# Side-chain swaps in a minibinder against a RadC-like JAB domain protein

The target was a RadC-like JAB domain-containing protein from Actinomycetota.

Target sequence: MFNASLVDIPRPYIDSIDTLVEALGIACLALEHPLHDHTLALITDNQRRGIGLVRDTPLTHHSIHSIVGQCSQFPDAHSLVLVSVRTSSPINPSDIELLHQFTSVVASAGLYILDWVVVGRGGLYCPRSIVGSPDPWSTSAASLY

Starting minibinder sequence: SEEAKKYIKKLKKEAEKDVKNDEKKEELEKLLEYIENEPIDEDERIFFLVVLKAIIEDVIKNQ

The predicted pose of the binder on its target:
């Protein structure tokens, strides 16, 4: 369990999730035991407040449709933070293609992917960084404009 | 456990070298000791260490 001085865990419905580290803190609290490959979807409203948490199988074209379908249970759903847990290497060659597919599927439902972070053995990464996309967690004026 | 010990040693070195805030350094050391000694699955131990590495890097970036 992470200490408050390192990571303040955002309170559901009250505190916005402003950084990747905050999202990771929530993911650590929501882990399934014993650890296995799976996906956590943190559902956020239009103020980035956590309003729901969905667990599903590892992200595929099919599982992203399942996650989006489950978002209908949360009428204030606006965006998603996806956390993929892999017990092996975090990097998968198909992740870029999957990112494009996931973005399209989520957008078709009127939502958007705030970020997708993959946590695996030996490291983590965000597939968006491979394609050079802007950091969605920036609090700079650029992310607000 | 040897993989986890290697990770812990690496993170302790990184925190000692690059984290300037003594309170955060002490808290990181306590958390590393906790992760090392908890009766948890080794895959879960590695997951927490990977997340902690990201936290340390964030602390260093923002100090």
């Amino acid at each position: 369990m992470f200490n408050a001085s390192l990571v303040d865990i955002p309170r559901p419905y009250i505190d916005s999730i402003d950084t990747l580290v905050e999202a990771l803190g929530i993911a650590c609290l929501a882990l399934e035991h014993p650890l296995h490959d799976h996906t956590l979807a943190l559902i956020t409203d239009n103020q980035r407040r956590g309003i729901g948490l969905v667990r599903d199988t590892p992200l595929t074209h099919h599982s992203i449709h399942s996650i989006v379908g489950q978002c209908s249970q949360f009428p204030d759903a606006h965006s998603l933070v996806l956390v993929s847990v892999r017990t092996s290497s975090p990097i998968n060659p198909s992740d870029i293609e999957l990112l494009h597919q996931f973005t399209s599927v989520v957008a078709s439902a009127g939502l958007y992917i705030l970020d997708w972070v993959v946590v695996g053995r030996g490291g983590l990464y965000c597939p968006r960084s491979i394609v050079g996309s802007p950091d969605p967690w920036s609090t700079s004026a650029a992310s607000l404009y | 456990s040897e993989e986890a010990k290697k990770y812990i040693k690496k993170l302790k070195k990184e925190a000692e070298k690059d984290v300037k805030n003594d309170e955060k350094k002490e808290e990181l050391e306590k958390l590393l000791e906790y992760i090392e000694n908890e009766p948890i699955d080794e895959d879960e131990r590695i997951f927490f260490l990977v997340v902690l590495k990201a936290i340390i890097e964030d602390v260093i970036k923002n100090q």

All structures and effects on binding described here came from computational prediction, and none was measured at the bench.

1. The binder swap Leu52Arg was computed to be strongly unfavorable. Leu52, in the third helix, had only grazed target Phe2, and the arginine variant could not be placed reliably on the target. So slight a contact did not explain the loss, although a long, charged side chain may have been hard to accommodate beside a nonpolar surface. The starting design remained the parent sequence.

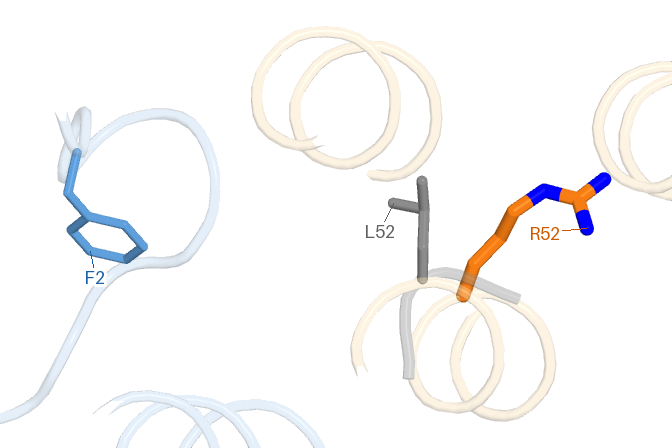
Leu52Arg near target Phe2, with the old side chain in gray, the new one in orange and the target in blue. Each close-up shows one of several predicted models, with close polar atoms joined by dashes; some don't hold up in repeat predictions, and the text doesn't count them.

2. With Lys24Glu and Phe47Pro, the modelled interface deteriorated sharply, leaving no dependable binding geometry. Lys24, in the second helix, had merely brushed target Ser5 and Leu6, whereas Phe47, in the third, had nestled among target Cys28, Leu31, Leu35, Val85 and Val119. Proline removed that ring and probably disturbed the helix, though the two swaps were not tested separately.

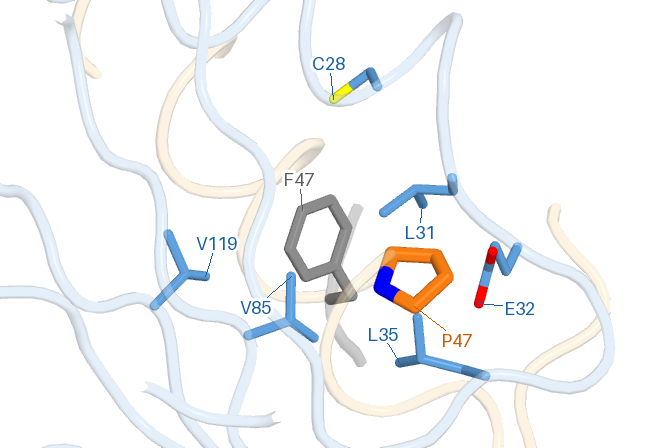
Phe47Pro, overlaid on the parent's pose, among target Cys28, Leu31, Leu35, Val85 and Val119.

3. Glu27Asp outperformed the parent sequence in silico and was carried forward. From the second helix, Glu27 had hydrogen-bonded to target Asn3 and Ser5 while resting against Asn3 and Leu6. Aspartate kept the packing and the Ser5 bond but gave up the bond to Asn3. No added contact explained the gain; perhaps the shorter side chain sacrificed less flexibility on binding.

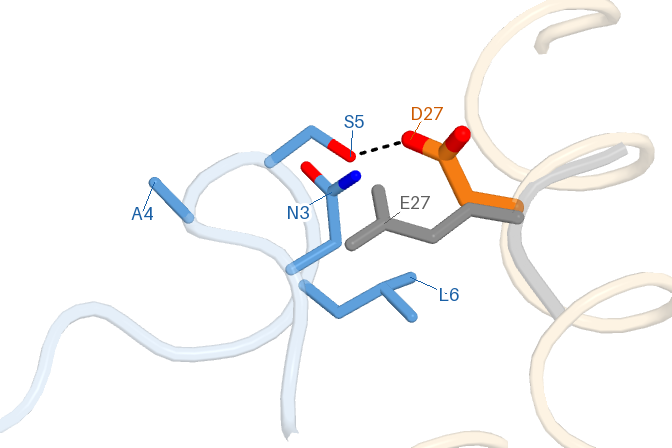
Glu27Asp beside target Asn3, Ala4, Ser5 and Leu6.

4. The variant carrying Asp27Met and Ala54Leu was expected to be a much weaker binder, and its position on the target was uncertain. Methionine could not be expected to reproduce the hydrogen bond from Asp27 to target Ser5. In the third helix, Ala54 had lightly touched target Val21, Leu24 and Leu124, where leucine may have been too large. Either swap could have been responsible.

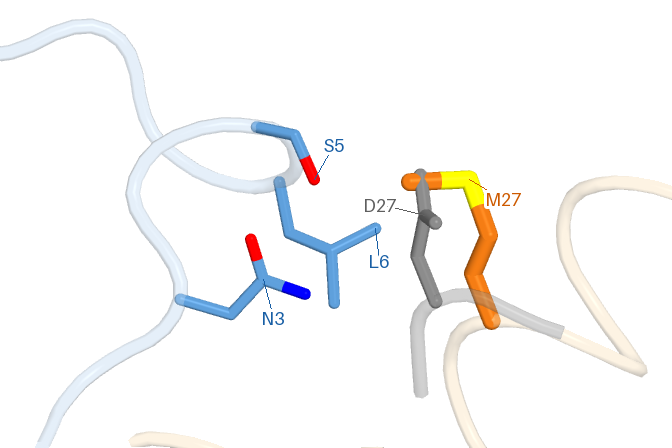
Asp27Met with target Asn3, Ser5 and Leu6.

5. Leu31Val with Asp58Ile underperformed in silico. Binder Leu31, in the second helix, had lain against target Met1 and Phe2, while valine met Phe2 and Leu6. Position 58 retained its contact with target Val21, which binder Ile55 now also reached. However, binder Lys24 lost target Leu6, and binder Val50 lost target Gly122 and Leu124, suggesting that the pair unsettled packing elsewhere.

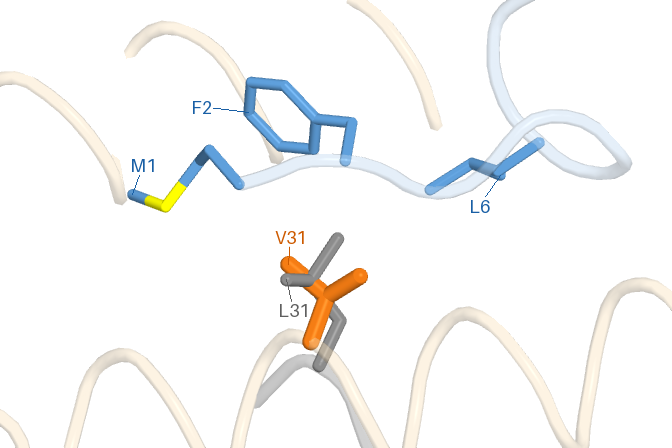
Binder swap Leu31Val against target Met1, Phe2 and Leu6.

6. Lys24Tyr and Asp43Tyr were together computed to be highly unfavorable, and no credible complex emerged. Lys24 had leaned on target Ser5 and Leu6. Asp43, early in the third helix, had contacted target Leu35 and formed a salt bridge with target Arg121. Losing that charge pair was a plausible cause, as was the bulk of either new ring.

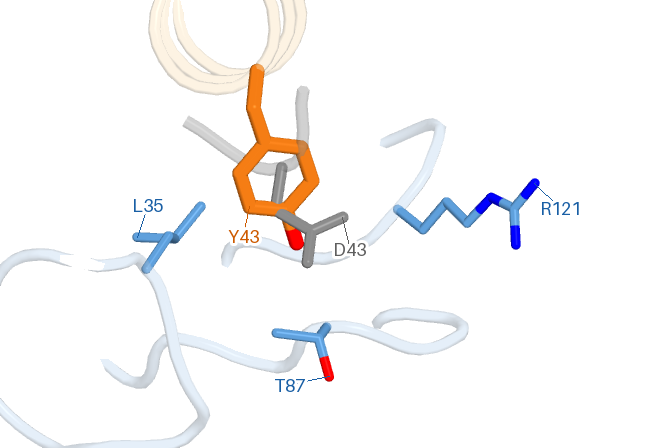
Asp43Tyr near target Leu35, Thr87 and Arg121.

7. The modelled interface deteriorated severely with Glu44Val and Ile46Glu, and the binder's placement became unreliable. In the third helix, Glu44 had hydrogen-bonded to target His33, and Ile46 had lain along target Arg121. The valine side chain could form no such bond, while glutamate, despite a charge complementary to arginine, may have been a poor substitute for nonpolar packing.

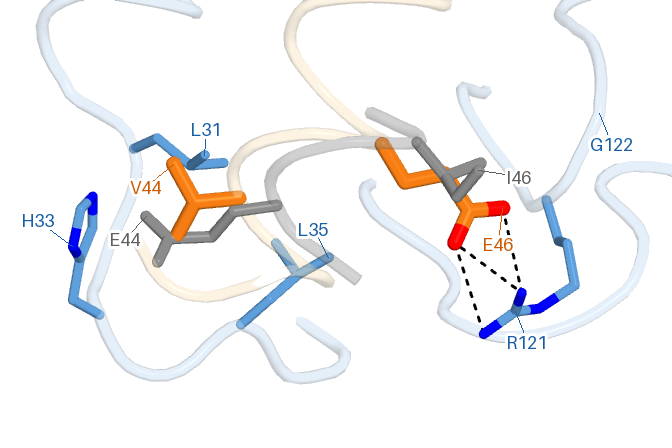
Glu44Val and Ile46Glu with target Leu31, His33, Leu35, Arg121 and Gly122.

8. Asp27Asn was expected to give a weaker binder than the parent sequence. Aspartate had packed against target Asn3 and Leu6 and hydrogen-bonded to Ser5, but asparagine only skimmed Ser5. Binder Leu31 also lost target Met1, although binder Phe48 gained target Phe2. Because the two side chains were nearly equal in size, the result suggested that the carboxylate itself mattered, perhaps as the better hydrogen-bond acceptor.

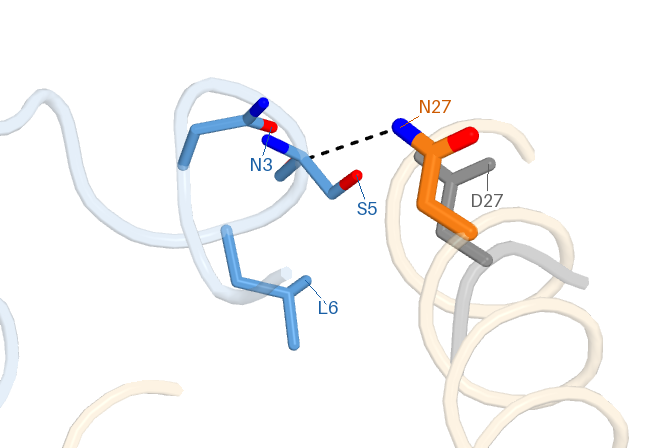
Asp27Asn beside target Asn3, Ser5 and Leu6.

9. Asp43Glu combined with Ala54Leu underperformed in silico and yielded no trustworthy arrangement of the two chains. Glutamate preserved the charge that had paired with target Arg121, but its extra length may have spoiled the geometry. Alternatively, leucine may have crowded target Val21, Leu24 and Leu124. Ala54Leu had now appeared in two unfavorable pairs without being tested alone.

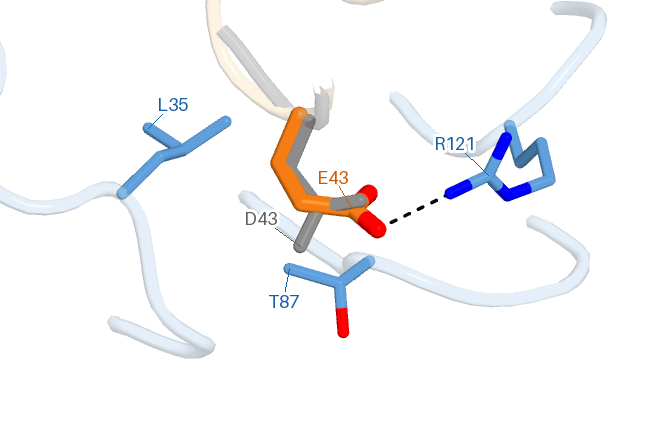
Asp43Glu with target Leu35, Thr87 and Arg121.

10. The pairing of Glu3Arg and Ile55Val was computed to be unfavorable. Glu3, in the first helix, had formed a salt bridge with target Arg121; arginine still touched that residue but brought two positive charges together. Valine at position 55 maintained the contacts with target Phe2 and Val7, and binder Val51 gained Phe2. Repulsion seemed the likelier explanation, though the smaller valine could have contributed.

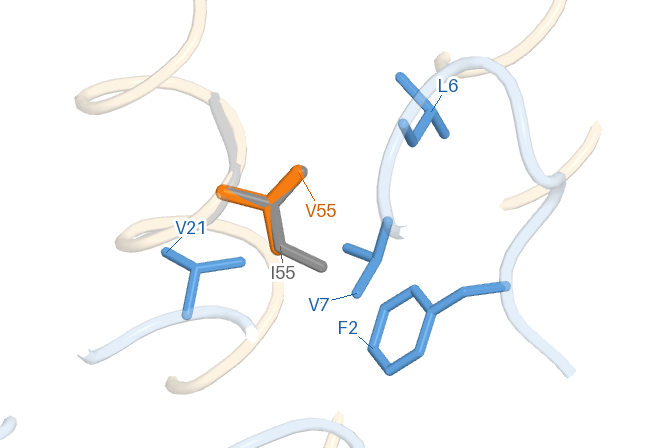
Ile55Val among target Phe2, Leu6, Val7 and Val21.

11. Tyr7His with Asp41Ile greatly underperformed in silico, and the model settled on no convincing complex. Tyr7, in the first helix, had rested on target Gly122, while the loop residue Asp41 had made glancing contact with target Pro34 and Leu35. A smaller ring may have covered the glycine less well, or isoleucine may have distorted the loop, but these sparse contacts left the cause open.

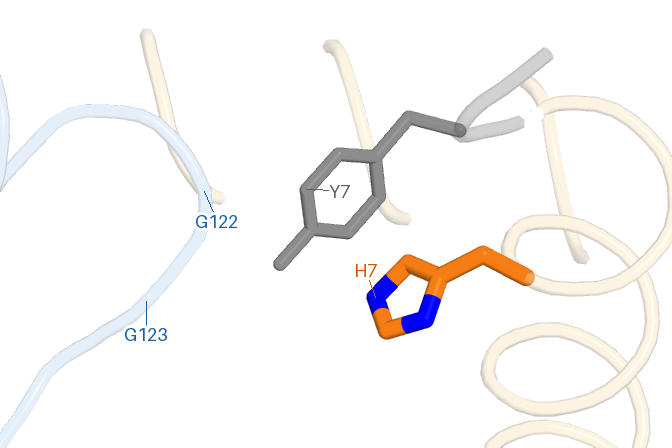
Tyr7His, superimposed on the parent's pose, near target Gly122 and Gly123.

12. With Glu44Tyr alone, the modelled interface deteriorated. Tyrosine spread across target Leu31, His33 and Leu35 but lacked the hydrogen bond that glutamate had made to His33. Binder Phe48 also lost target Leu31, and binder Leu31 lost target Met1. The large ring appeared to win its contacts at the expense of others.

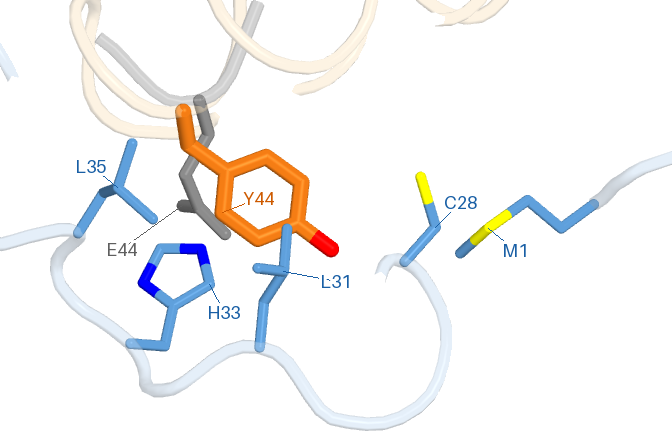
Glu44Tyr with target Met1, Cys28, Leu31, His33 and Leu35.

13. Ile46Phe and Phe48Leu were together computed to be roughly neutral and were not retained. Phenylalanine at position 46 still lay against target Arg121, while leucine at position 48 kept target Met1 and Cys28 but no longer reached target Leu31. Elsewhere, binder Asp27 gained a hydrogen bond to target Asn3, and binder Val51 met target Leu24. These gains may have offset the packing lost by binder Glu3 and Ile55 against target Arg121 and Val7, respectively.

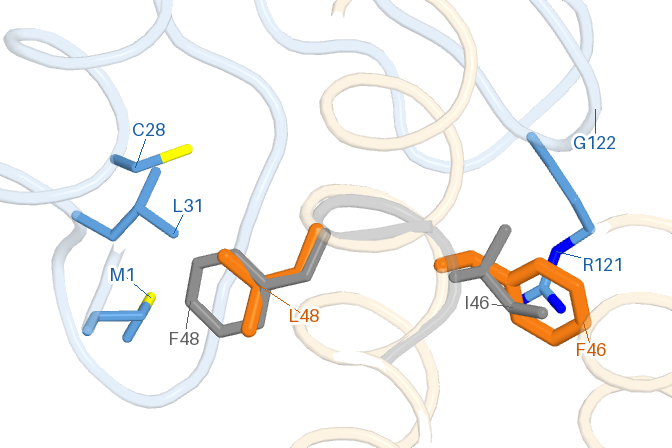
Phe48Leu and Ile46Phe with target Met1, Cys28, Leu31, Arg121 and Gly122.

14. With Glu44His and Ala54Val the modelled interface improved, and both swaps entered the parent sequence. Histidine exchanged the hydrogen bond to target His33 for packing against Leu31, His33 and Leu35. Valine engaged target Leu24 and Leu124, which alanine had scarcely reached. Binder Asp41 now contacted target Pro34 and hydrogen-bonded to the Leu35 backbone, although binder Glu3 packed less closely with target Arg121. Both new residues may have filled space without the crowding suspected for tyrosine and leucine, but neither could be credited alone.

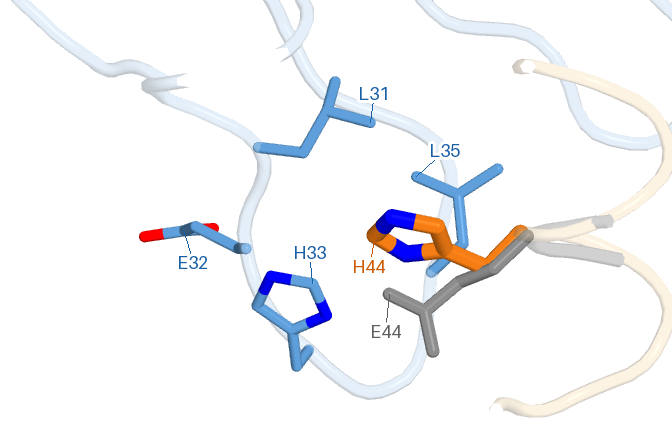
Glu44His beside target Leu31, Glu32, His33 and Leu35.

15. Asp41Ile plus Val51Phe was expected to make a far weaker binder, with no well-defined position on the target. The isoleucine side chain could not preserve the hydrogen bond from Asp41 to the backbone of target Leu35. Val51, in the third helix, had fitted among target Phe2, Leu24 and Cys28, a space that phenylalanine may have overfilled.

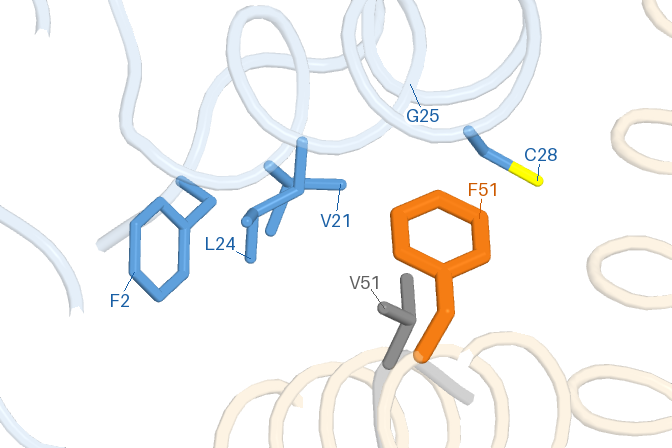
Val51Phe among target Phe2, Val21, Leu24, Gly25 and Cys28.

16. The single swap Ile46Asp was computed to be very unfavorable. Isoleucine had packed along target Arg121, whereas the aspartate variant could not be positioned with confidence. Taken with glutamate in round 7 and phenylalanine in round 13, this suggested that position 46 needed nonpolar surface, and that a nearby arginine was not enough to make an acid suitable.

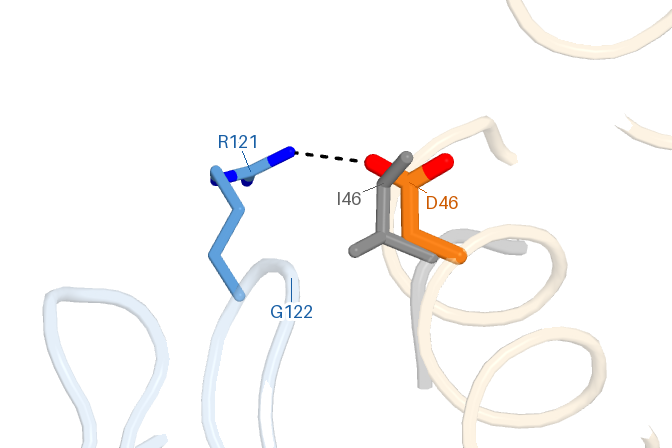
Ile46Asp near target Arg121 and Gly122.

17. Glu3Lys with Glu23Phe underperformed by a wide margin in silico, leaving the binding mode unresolved. Glu3 had supplied a salt bridge to target Arg121, while Glu23, in the second helix, had made no consistent target contact. As in round 10, charge reversal at position 3 was a reasonable suspect, although the added phenylalanine might have deepened the loss.

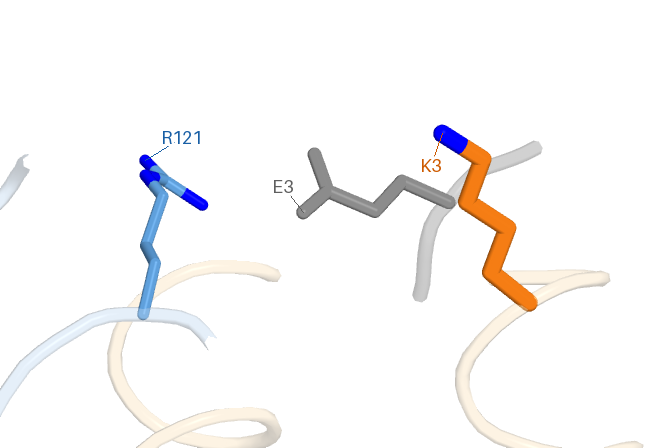
Glu3Lys beside target Arg121.

18. The variant with Leu52Thr and Glu57Lys was expected to be a much stronger binder and became the parent sequence. Neither of these third-helix residues had been in steady contact with the target. Afterwards, Thr52 only brushed target Phe2, and Lys57 still had no lasting partner there, so the contacts did not explain the gain. An effect on the binder's own packing or charge balance was possible.

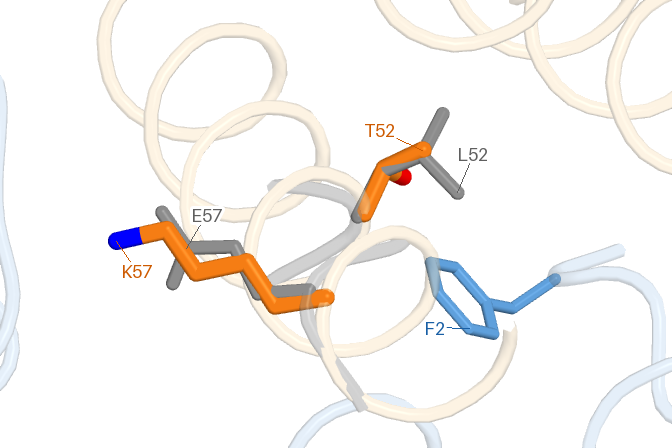
Glu57Lys and Leu52Thr with target Phe2.

19. Tyr7Thr and Phe48Leu left the design about level with the parent sequence in silico and were not adopted. Threonine gave up a faint contact with target Gly122, and leucine kept target Cys28 while losing Phe2. New contacts from the second helix may have compensated: binder Glu23 met target Ser5, binder Lys24 met target Leu6, and binder Asp27 hydrogen-bonded to target Asn3.

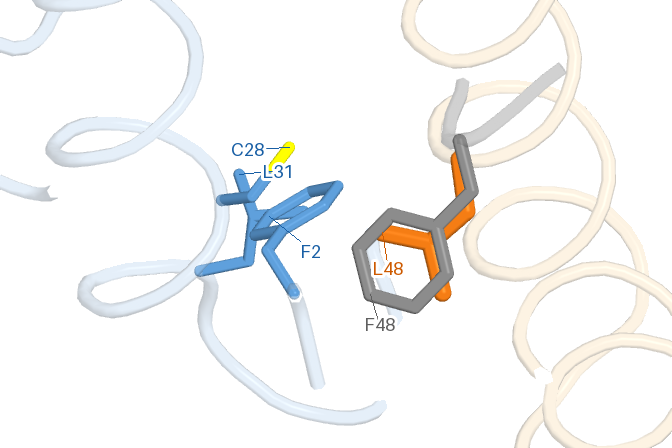
Phe48Leu near target Phe2, Cys28 and Leu31.

The best design overall came from round 18 and carried Glu27Asp, Glu44His, Leu52Thr, Ala54Val and Glu57Lys. It far outperformed the starting design in silico, and its interface was predicted with confidence.

Final sequence: SEEAKKYIKKLKKEAEKDVKNDEKKEDLEKLLEYIENEPIDEDHRIFFLVVTKVIIKDVIKNQ

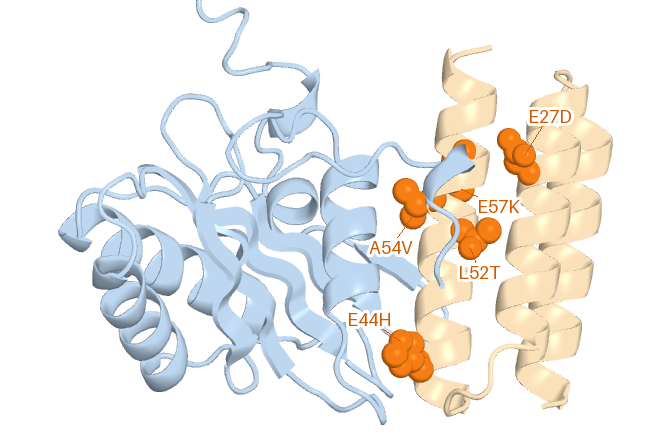
The whole final complex, with the target in pale blue, the binder in pale orange and the side chains that differ from the start as orange spheres.

The predictions favored a binder whose third helix laid a nonpolar face across the target. Binder Phe47 sat among target Cys28, Leu31, Leu35, Val85 and Val119, while binder Val50, Val51, Val54 and Ile55 extended the packing over a surface that included target Phe2, Val7, Leu24 and Leu124. From the second helix, binder Leu28 and Leu31 covered target Leu6, and binder Tyr34 hydrogen-bonded to the backbone of target Met1. Moderate size seemed preferable at several binder positions, with histidine at 44 and valine at 51 and 54, whereas position 48 tolerated leucine in two paired swaps.

Around this core, the predictions favored acidic binder residues with specific partners: Glu3 and Asp43 for target Arg121, Asp41 for the backbone of target Leu35, and Asp27 beside the target's amino-terminal segment. Binder position 46 did best when nonpolar. Thr52 and Lys57 were favored as a pair, for reasons the contacts did not reveal.

The clearest choices to avoid, each computed to be unfavorable alone, were arginine at binder position 52, aspartate at 46, asparagine at 27 and tyrosine at 44. Paired swaps argued more tentatively against a positive charge at 3, proline at 47, isoleucine at 41, any of the tested replacements for Asp43, and side chains larger than valine at 51 or 54.